# Nanobody substitutions against a Sphingobacterium NPCBM/NEW2 domain protein

The target is an NPCBM/NEW2 domain-containing protein from Sphingobacterium.

Target sequence: MKIYRKELYAHAPSLYKFKLAKKWRKLKIRAALCDGAQKPEGIQFIIHGNGKILSSYNVKPNEQHLFDIDVTDIDDLELFTQDQTGNNYNAWSIWCTPCLIK

Starting nanobody, numbered sequentially: EVQLVESGGGLVQAGGSLRLSCAASGSGVRLLYSRWYRQAPGKQRELVASITLLGRTAYVDSVKGRFTISRDNAENTLYLQMNSLKPEDTAVYYCWDFISSRNSGAYWGQGTQVTVSS

Backbone model:
């Protein structure tokens, strides 16, 4: 089990890439908007494994979402956020406490 | 290196149609989030349309119902179908793609001129 204590700040659109090397079974990671984000339609949080969507969620202000997903056989992990309107003003998002579990 | 190549612009009479294309080149490229912008002479560049990874579209009010954004993920090509064109649509049109690649991030096309005569 590997626990990251790091927060990943992301002004949408944002992409973080990680090499998992097929060593892990599960990813737990929390998605939220930063205080003061002015996106009532929400920001889409999307997790890719090996170039394919594993999970997605539209996180609205004052909401949090816990992703608890199977990453067995995933080599390349991507954490992607995007606005939904083409206007990314104040589109601040955050990935919290990523945790990889064997 | 990622390069966006736009095509399909030109001169057309009012009421006509054009289809713009924007092809992304490069090895291992995946389009994640795409937009069309336009810039008329003496004006600021404005968003025209956007399409998210999951296929949600948004349009500026002045083109709603006349323009359609679409994307072919297998060919890494973004499209803008422009119908019922008006002289007010005259502008340089730019594609914008947020891309996953060896050098991920946002890329701009070179622009293609669209001129609508009355």
């Amino acid at each position: 089990m590997k626990i990251y204590r790091k927060e990943l700040y992301a002004h949408a659109p944002s992409l973080y890439k990680f090499k998992l090397a097929k060593k892990w079974r599960k990813l737990k990671i929390r998605a939220a908007l930063c205080d003061g984000a002015q996106k009532p339609e929400g920001i889409q949080f999307i997790i890719h494994g090996n170039g394919k969507i594993l999970s997605s969620y539209n996180v609205k202000p004052n909401e949090q979402h816990l992703f608890d997903i199977d990453v067995t056989d995933i080599d390349d992990l991507e954490l992607f956020t995007q606005d939904q309107t083409g206007n990314n003003y104040n589109a601040w998002s955050i990935w919290c406490t990523p945790c990889l579990i064997k | 290196e990622v390069q966006l190549v736009e095509s399909g612009g030109g001169l057309v009479q009012a009421g006509g149609s054009l289809r713009l294309s924007c092809a992304a080149s490069g090895s291992g490229v995946r389009l994640l989030y795409s937009r069309w912008y336009r810039q008329a002479p003496g004006k600021q560049r404005e968003l025209v349309a956007s399409i998210t990874l999951l296929g949600r579209t948004a349009y500026v009010d002045s083109v709603k119902g006349r323009f359609t954004i679409s994307r072919d993920n297998a060919e890494n090509t973004l499209y803008l179908q422009m119908n019922s064109l008006k002289p007010e649509d005259t502008a340089v049109y730019y594609c914008w793609d947020f891309i996953s690649s060896r050098n991920s991030g946002a890329y701009w096309g070179q622009g293609t001129q669209v001129t609508v005569s009355s």

All structures and binding effects here are model predictions, and experiments might show something different.

## L32Y/Y33V/S50K/T52L

The mutant L32Y/Y33V/S50K/T52L is inferior by the score to the starting design, which remains the template, the running best on which each mutant is built. In CDR1, Y32 gains a hydrogen bond to target E78 but leaves target L15, while V33 gives up the tyrosine's hydrogen bonds to target D83 and G86. In CDR2, L52 extends to target Q84, and K50 forms a salt bridge with D83 as binder R35 loses its own. That bridge therefore seems to be traded rather than added, though no single substitution can be blamed.

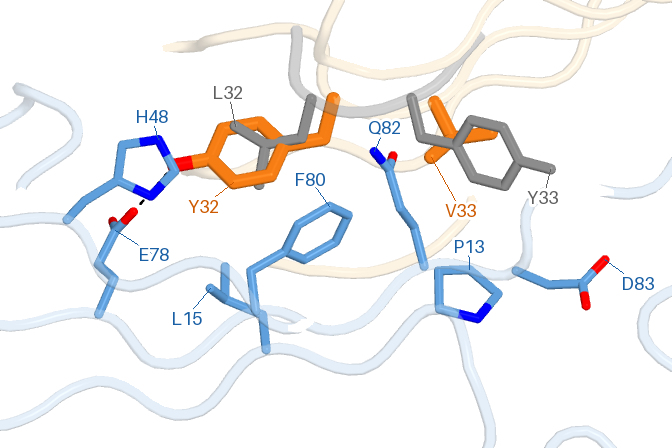
Y33V and L32Y near target L15, E78, F80 and D83, with old side chains gray, new ones orange and target residues blue. Throughout, dashed lines are the polar contacts of just the one model drawn; the text goes by what most predictions agree on, which may be fewer bonds.

## R35Y/L53D/L54Y/F98M

R35Y/L53D/L54Y/F98M is predicted to weaken binding greatly, and the mutant cannot be placed reliably on the target. In the template, R35 pairs with target D83, L53 and L54 share target I46, and F98 of CDR3 covers target P13, S14, L15 and F80. Losing the salt bridge and putting a carboxylate against a hydrophobic surface are both plausible causes.

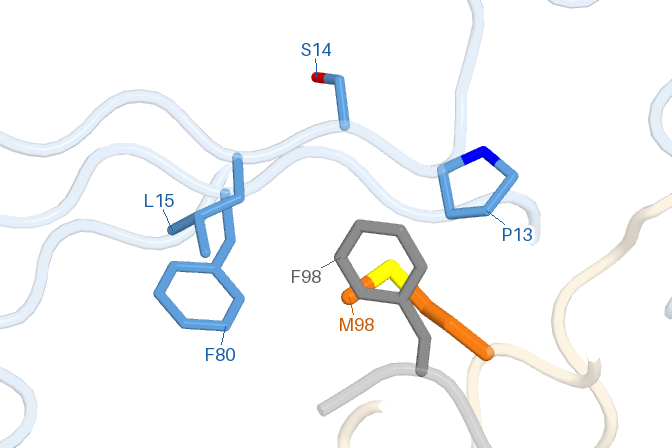
F98M beside target P13, S14, L15 and F80.

## R56K

R56K leaves predicted binding essentially unchanged, so the template stands. Lysine lies against target Q84 as arginine does, and nearby binder L54 picks up target Q44. This CDR2 position appears not to need a guanidinium group.

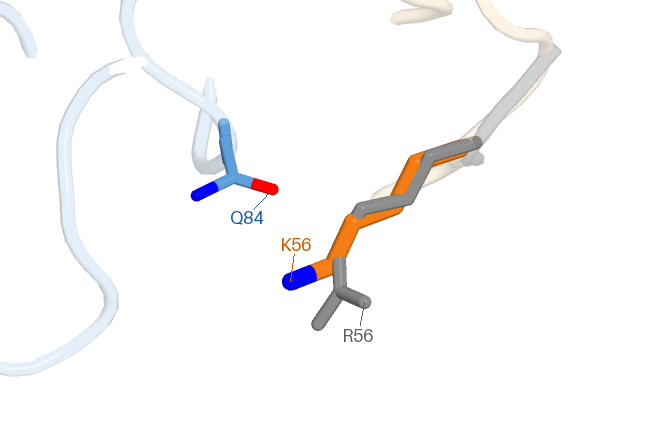
R56K next to target Q84.

## S101D

S101D in CDR3 is computed to be unfavorable and is dropped. The backbone hydrogen bond to target K17 survives, and binder S100 also bonds to that lysine, so the contacts do not explain the loss. One possibility is repulsion from target E78, which the adjacent S100 binds.

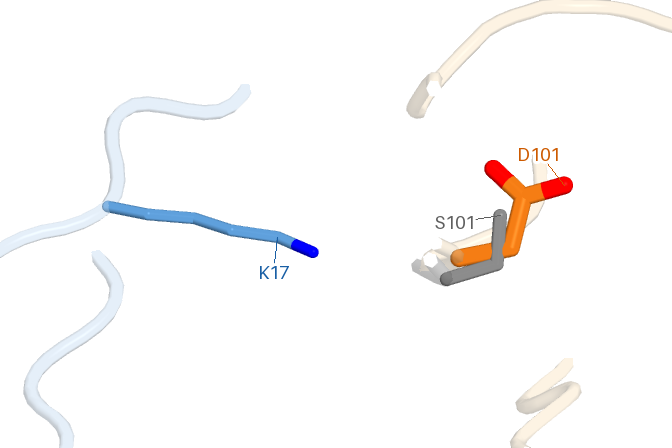
S101D next to target K17.

## L53I

The L53I mutant is level with the template by the score and is not kept. Isoleucine retains target I46 and F80 and the backbone hydrogen bond to target Q82, but lets go of target H48 and I53. Binder L54 again reaches target Q44. A β-branched side chain seems to serve here despite its smaller footprint.

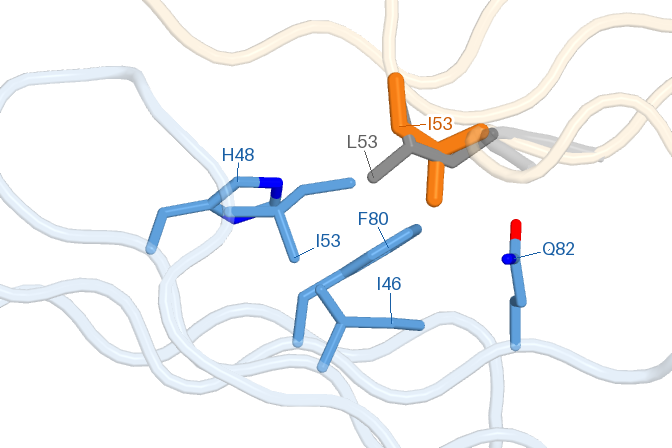
L53I among target I46, H48, I53, F80 and Q82.

## L32E/R56Q/A58L/S101A

L32E/R56Q/A58L/S101A is far inferior by the score, with no dependable binding mode. Glutamate replaces a leucine that rests on target L15 and F80, and a charge on this greasy patch, close to target E78, is a likely liability. The other substitutions alter residues facing target Q84, T85 and K17, and their effects cannot be separated out.

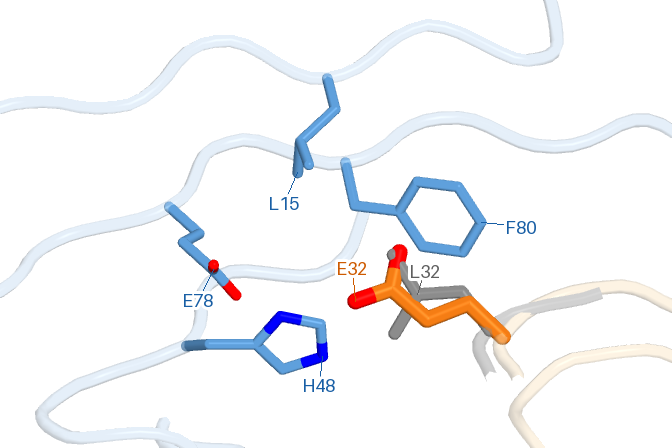
L32E, with the mutant laid onto the template's pose, near target L15, H48, E78 and F80.

## L32P/Y33N/L53F/F98Y

A large weakening of binding is predicted for L32P/Y33N/L53F/F98Y, whose placement is also uncertain. The substitutions all fall on residues that contact target F80 or its strand neighbor Q82. Proline may distort CDR1 and phenylalanine may crowd the space at position 53, but these are guesses about a combined effect.

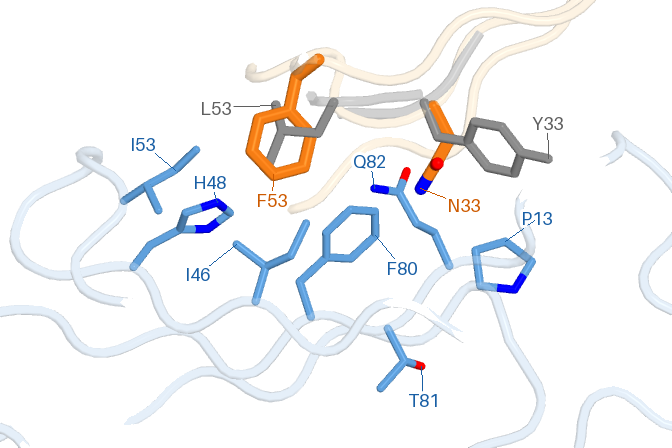
L53F and Y33N, with the mutant superposed on the template's pose, near target P13, I46, F80 and Q82.

## Y33R

Y33R on its own is computed to be strongly unfavorable, and no trustworthy complex emerges. The template's tyrosine leans on target P13 and Q82 and hydrogen-bonds to target D83 and G86. Arginine might look like a partner for D83, but binder R35 already fills that role. Another positive charge, so close to the nonpolar P13 and F80, is probably hard to accommodate.

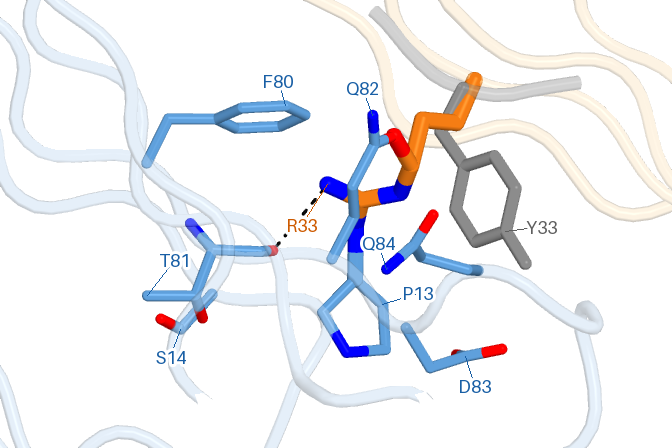
Y33R amid target P13, S14, F80, Q82 and D83.

## Y33T/L53V/R56K/F98Y

Y33T/L53V/R56K/F98Y is predicted to strengthen binding, and this mutant becomes the template. T33 surrenders the tyrosine's hydrogen bonds and settles against target P13 and F80. V53 sits on target I46, F80 and Q82 with its backbone bond intact, K56 now hydrogen-bonds to target Q84, and Y98 keeps a ring over target P13, L15 and F80.

Binder R35 and S50 also gain hydrogen bonds to the backbone of target G86 and T85, respectively. Smaller side chains at 33 and 53 may let this target loop seat more closely. R56K was neutral alone, and the credit belongs to the set.

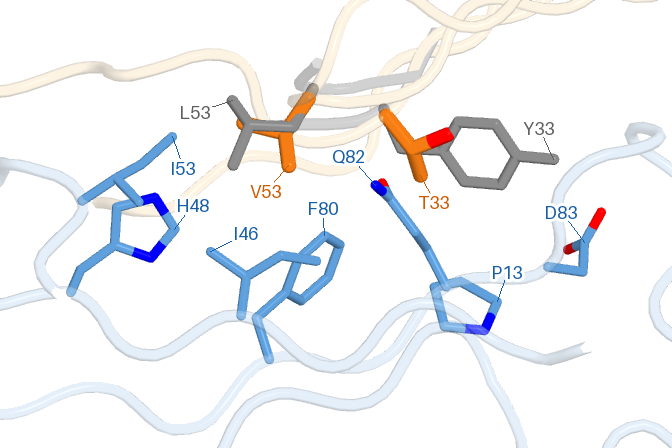
L53V and Y33T near target P13, I46, F80, Q82 and D83.

## S101A

By the score, S101A is neither superior nor inferior, and serine stays. The hydrogen bond to target K17 comes from the binder's backbone, which presumably explains why the hydroxyl is dispensable.

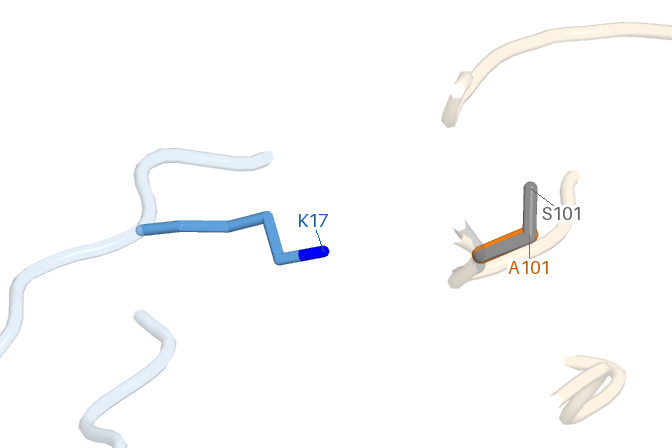
S101A beside target K17.

## S101N

S101N is likewise computed to be neutral and is not carried forward. The backbone bond to target K17 persists. Asparagine is about the size of aspartate, which suggests that charge was the trouble with S101D, although that mutant had an earlier template.

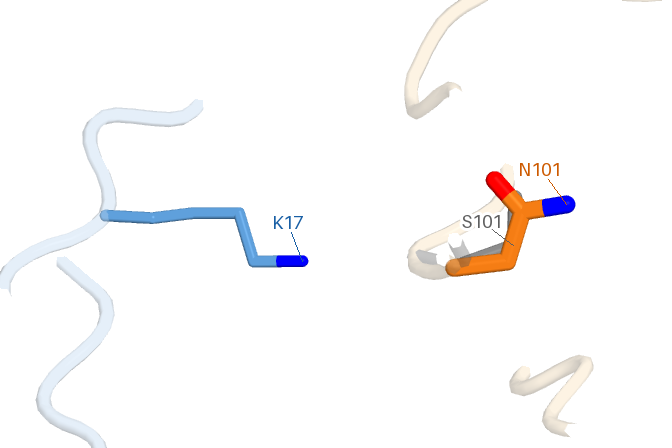
S101N beside target K17.

## R30F/Y98W/S100T/S104T

The mutant R30F/Y98W/S100T/S104T is much inferior by the score and finds no convincing position on the target. Phenylalanine cannot reproduce R30's salt bridge to target E78 or its hydrogen bond to target G51, and tryptophan may be too bulky over target P13, L15 and F80. The threonines could preserve the serines' bonds to target E78 and K17, but are not tested separately.

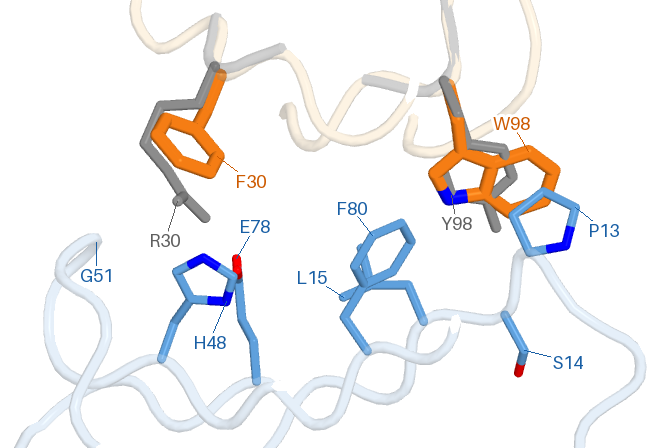
Y98W and R30F, with the mutant laid onto the template's pose, near target P13, L15, G51, E78 and F80.

## T52G

T52G in CDR2 is computed to be favorable and joins the template. Threonine hydrogen-bonds to target Q44 and presses on Q44 and Q82, whereas glycine only grazes Q82. Around it, binder T33 exchanges its contact with target F80 for a hydrogen bond to Q82, and binder V53 reaches target I53. Binder S50 and L54 lose their links to target T85 and Q44. With contacts both lost and gained, the cause is uncertain, but removing the side chain may give Q82 room and let CDR2 fit better.

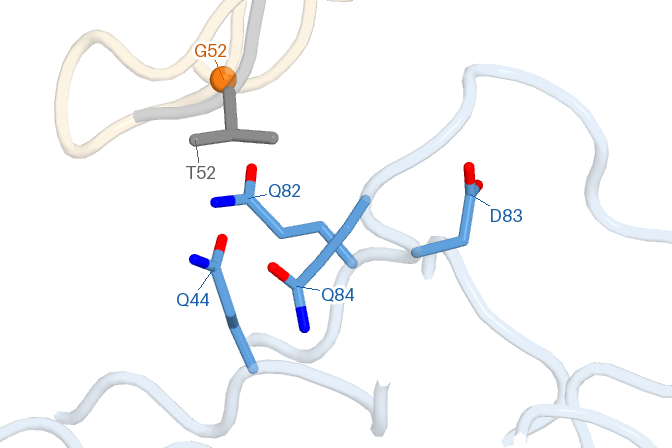
T52G near target Q44, Q82, D83 and Q84.

## T33L

T33L makes no appreciable difference to predicted binding, so threonine is retained. Leucine swaps the hydrogen bond to target Q82 for packing against target P13 and F80, while binder R35 loses its bond to target G86 and binder L54 slips off target I46. The nonpolar gains apparently offset these losses.

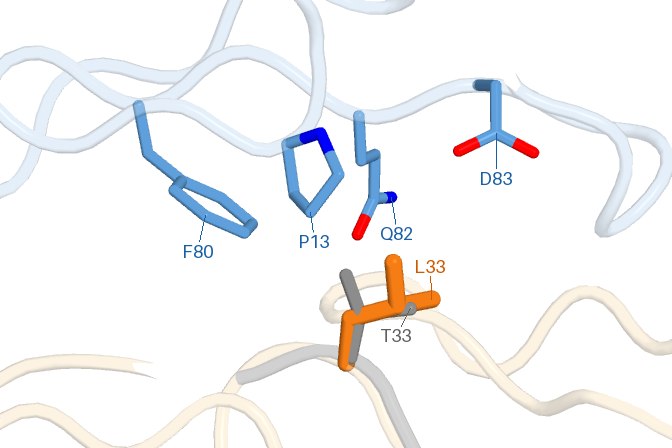
T33L among target P13, F80, Q82 and D83.

## R35Q/G52R/L54T/Y98H

R35Q/G52R/L54T/Y98H is predicted to weaken binding sharply, leaving the complex poorly defined. Glutamine removes the charge paired with target D83, and arginine adds bulk where glycine was favorable. Threonine and histidine put more polar groups against target I46 and the P13, L15 and F80 patch, respectively. Any of these could contribute.

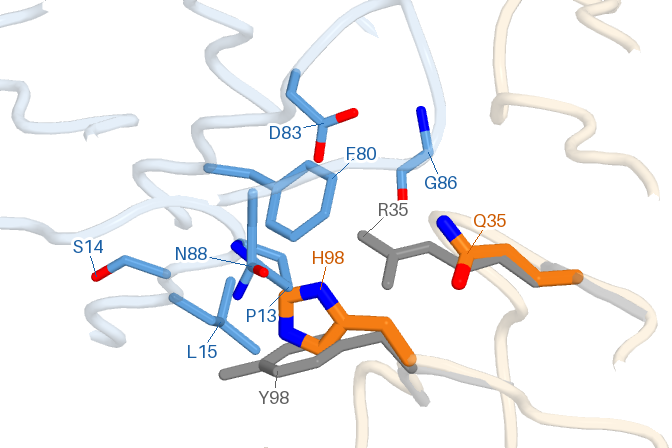
R35Q and Y98H, with the mutant superposed on the template's pose, near target P13, L15, F80, D83 and G86.

## A58N

The A58N mutant roughly ties with the template by the score and is set aside. Asparagine keeps the contact with target T85 and adds a hydrogen bond to the backbone of target Q84. Meanwhile binder T33 shifts from its bond with target Q82 to packing on target P13 and F80. The new bond may merely repay the cost of desolvating the amide.

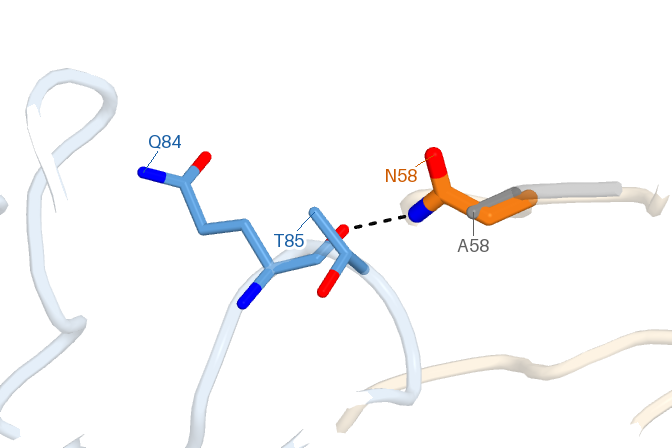
A58N next to target Q84 and T85.

## R30K/T33A/S50N/S104Y

R30K/T33A/S50N/S104Y is computed to be unfavorable, and the template is unchanged. K30 bonds to the backbone of target G51 but lacks the salt bridge to target E78, and A33 loses the hydrogen bond to target Q82. N50 rests on target T85 and G86, while Y104 replaces a hydrogen bond to target K17 with packing on L15 and K17. Binder V53 and L54 also withdraw from target I53 and S56. The added packing seems not to cover these combined losses.

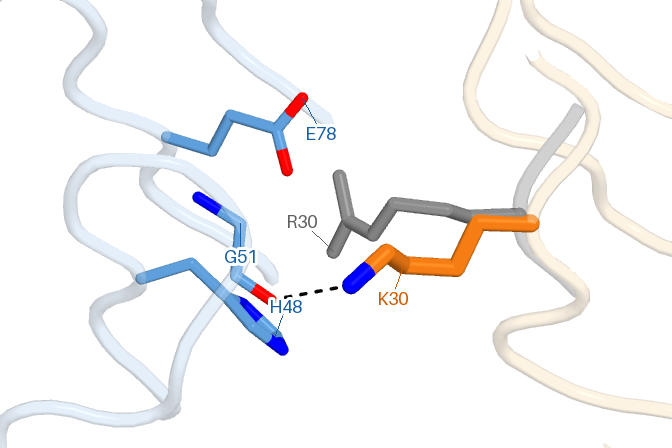
R30K near target H48, G51 and E78.

## Y33T/T52G/L53V/R56K/F98Y

The best design overall carries Y33T/T52G/L53V/R56K/F98Y. It is far superior by the score to the starting nanobody, and its interface is predicted with confidence.

Final sequence: EVQLVESGGGLVQAGGSLRLSCAASGSGVRLLTSRWYRQAPGKQRELVASIGVLGKTAYVDSVKGRFTISRDNAENTLYLQMNSLKPEDTAVYYCWDYISSRNSGAYWGQGTQVTVSS

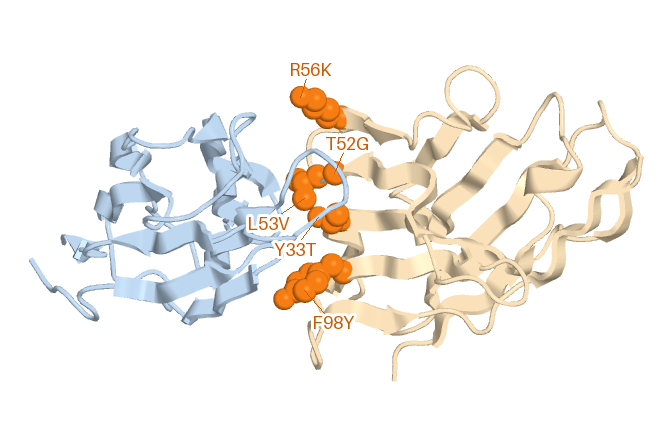
The whole final complex, with the target pale blue, the binder pale orange and side chains that differ from the start as orange spheres.

The predictions favor a binder that covers the hydrophobic surface around target F80. Binder L32 and an aromatic residue at 98 meet the L15 side, with W96 on target P13, while a compact aliphatic residue at 53 and L54 meet the I46 side. Around this core, binder R30 and R35 pair with target E78 and D83, K56 bonds to Q84, and S100 and S104 bond to E78 and K17. Both arginines look worth keeping, although they were replaced only in combinations.

Near target Q82, the predictions favor glycine at binder position 52 and an uncharged residue such as threonine or leucine at 33. Position 101 binds through its backbone and accepts serine, alanine or asparagine, while 58 accepts alanine or asparagine. The clearest substitutions to avoid are arginine at 33 and aspartate at 101, each computed to be unfavorable alone. Acidic residues at 32 or 53 and added bulk at 52, 53 or 98 are also suspect, on the weaker evidence of combined mutants.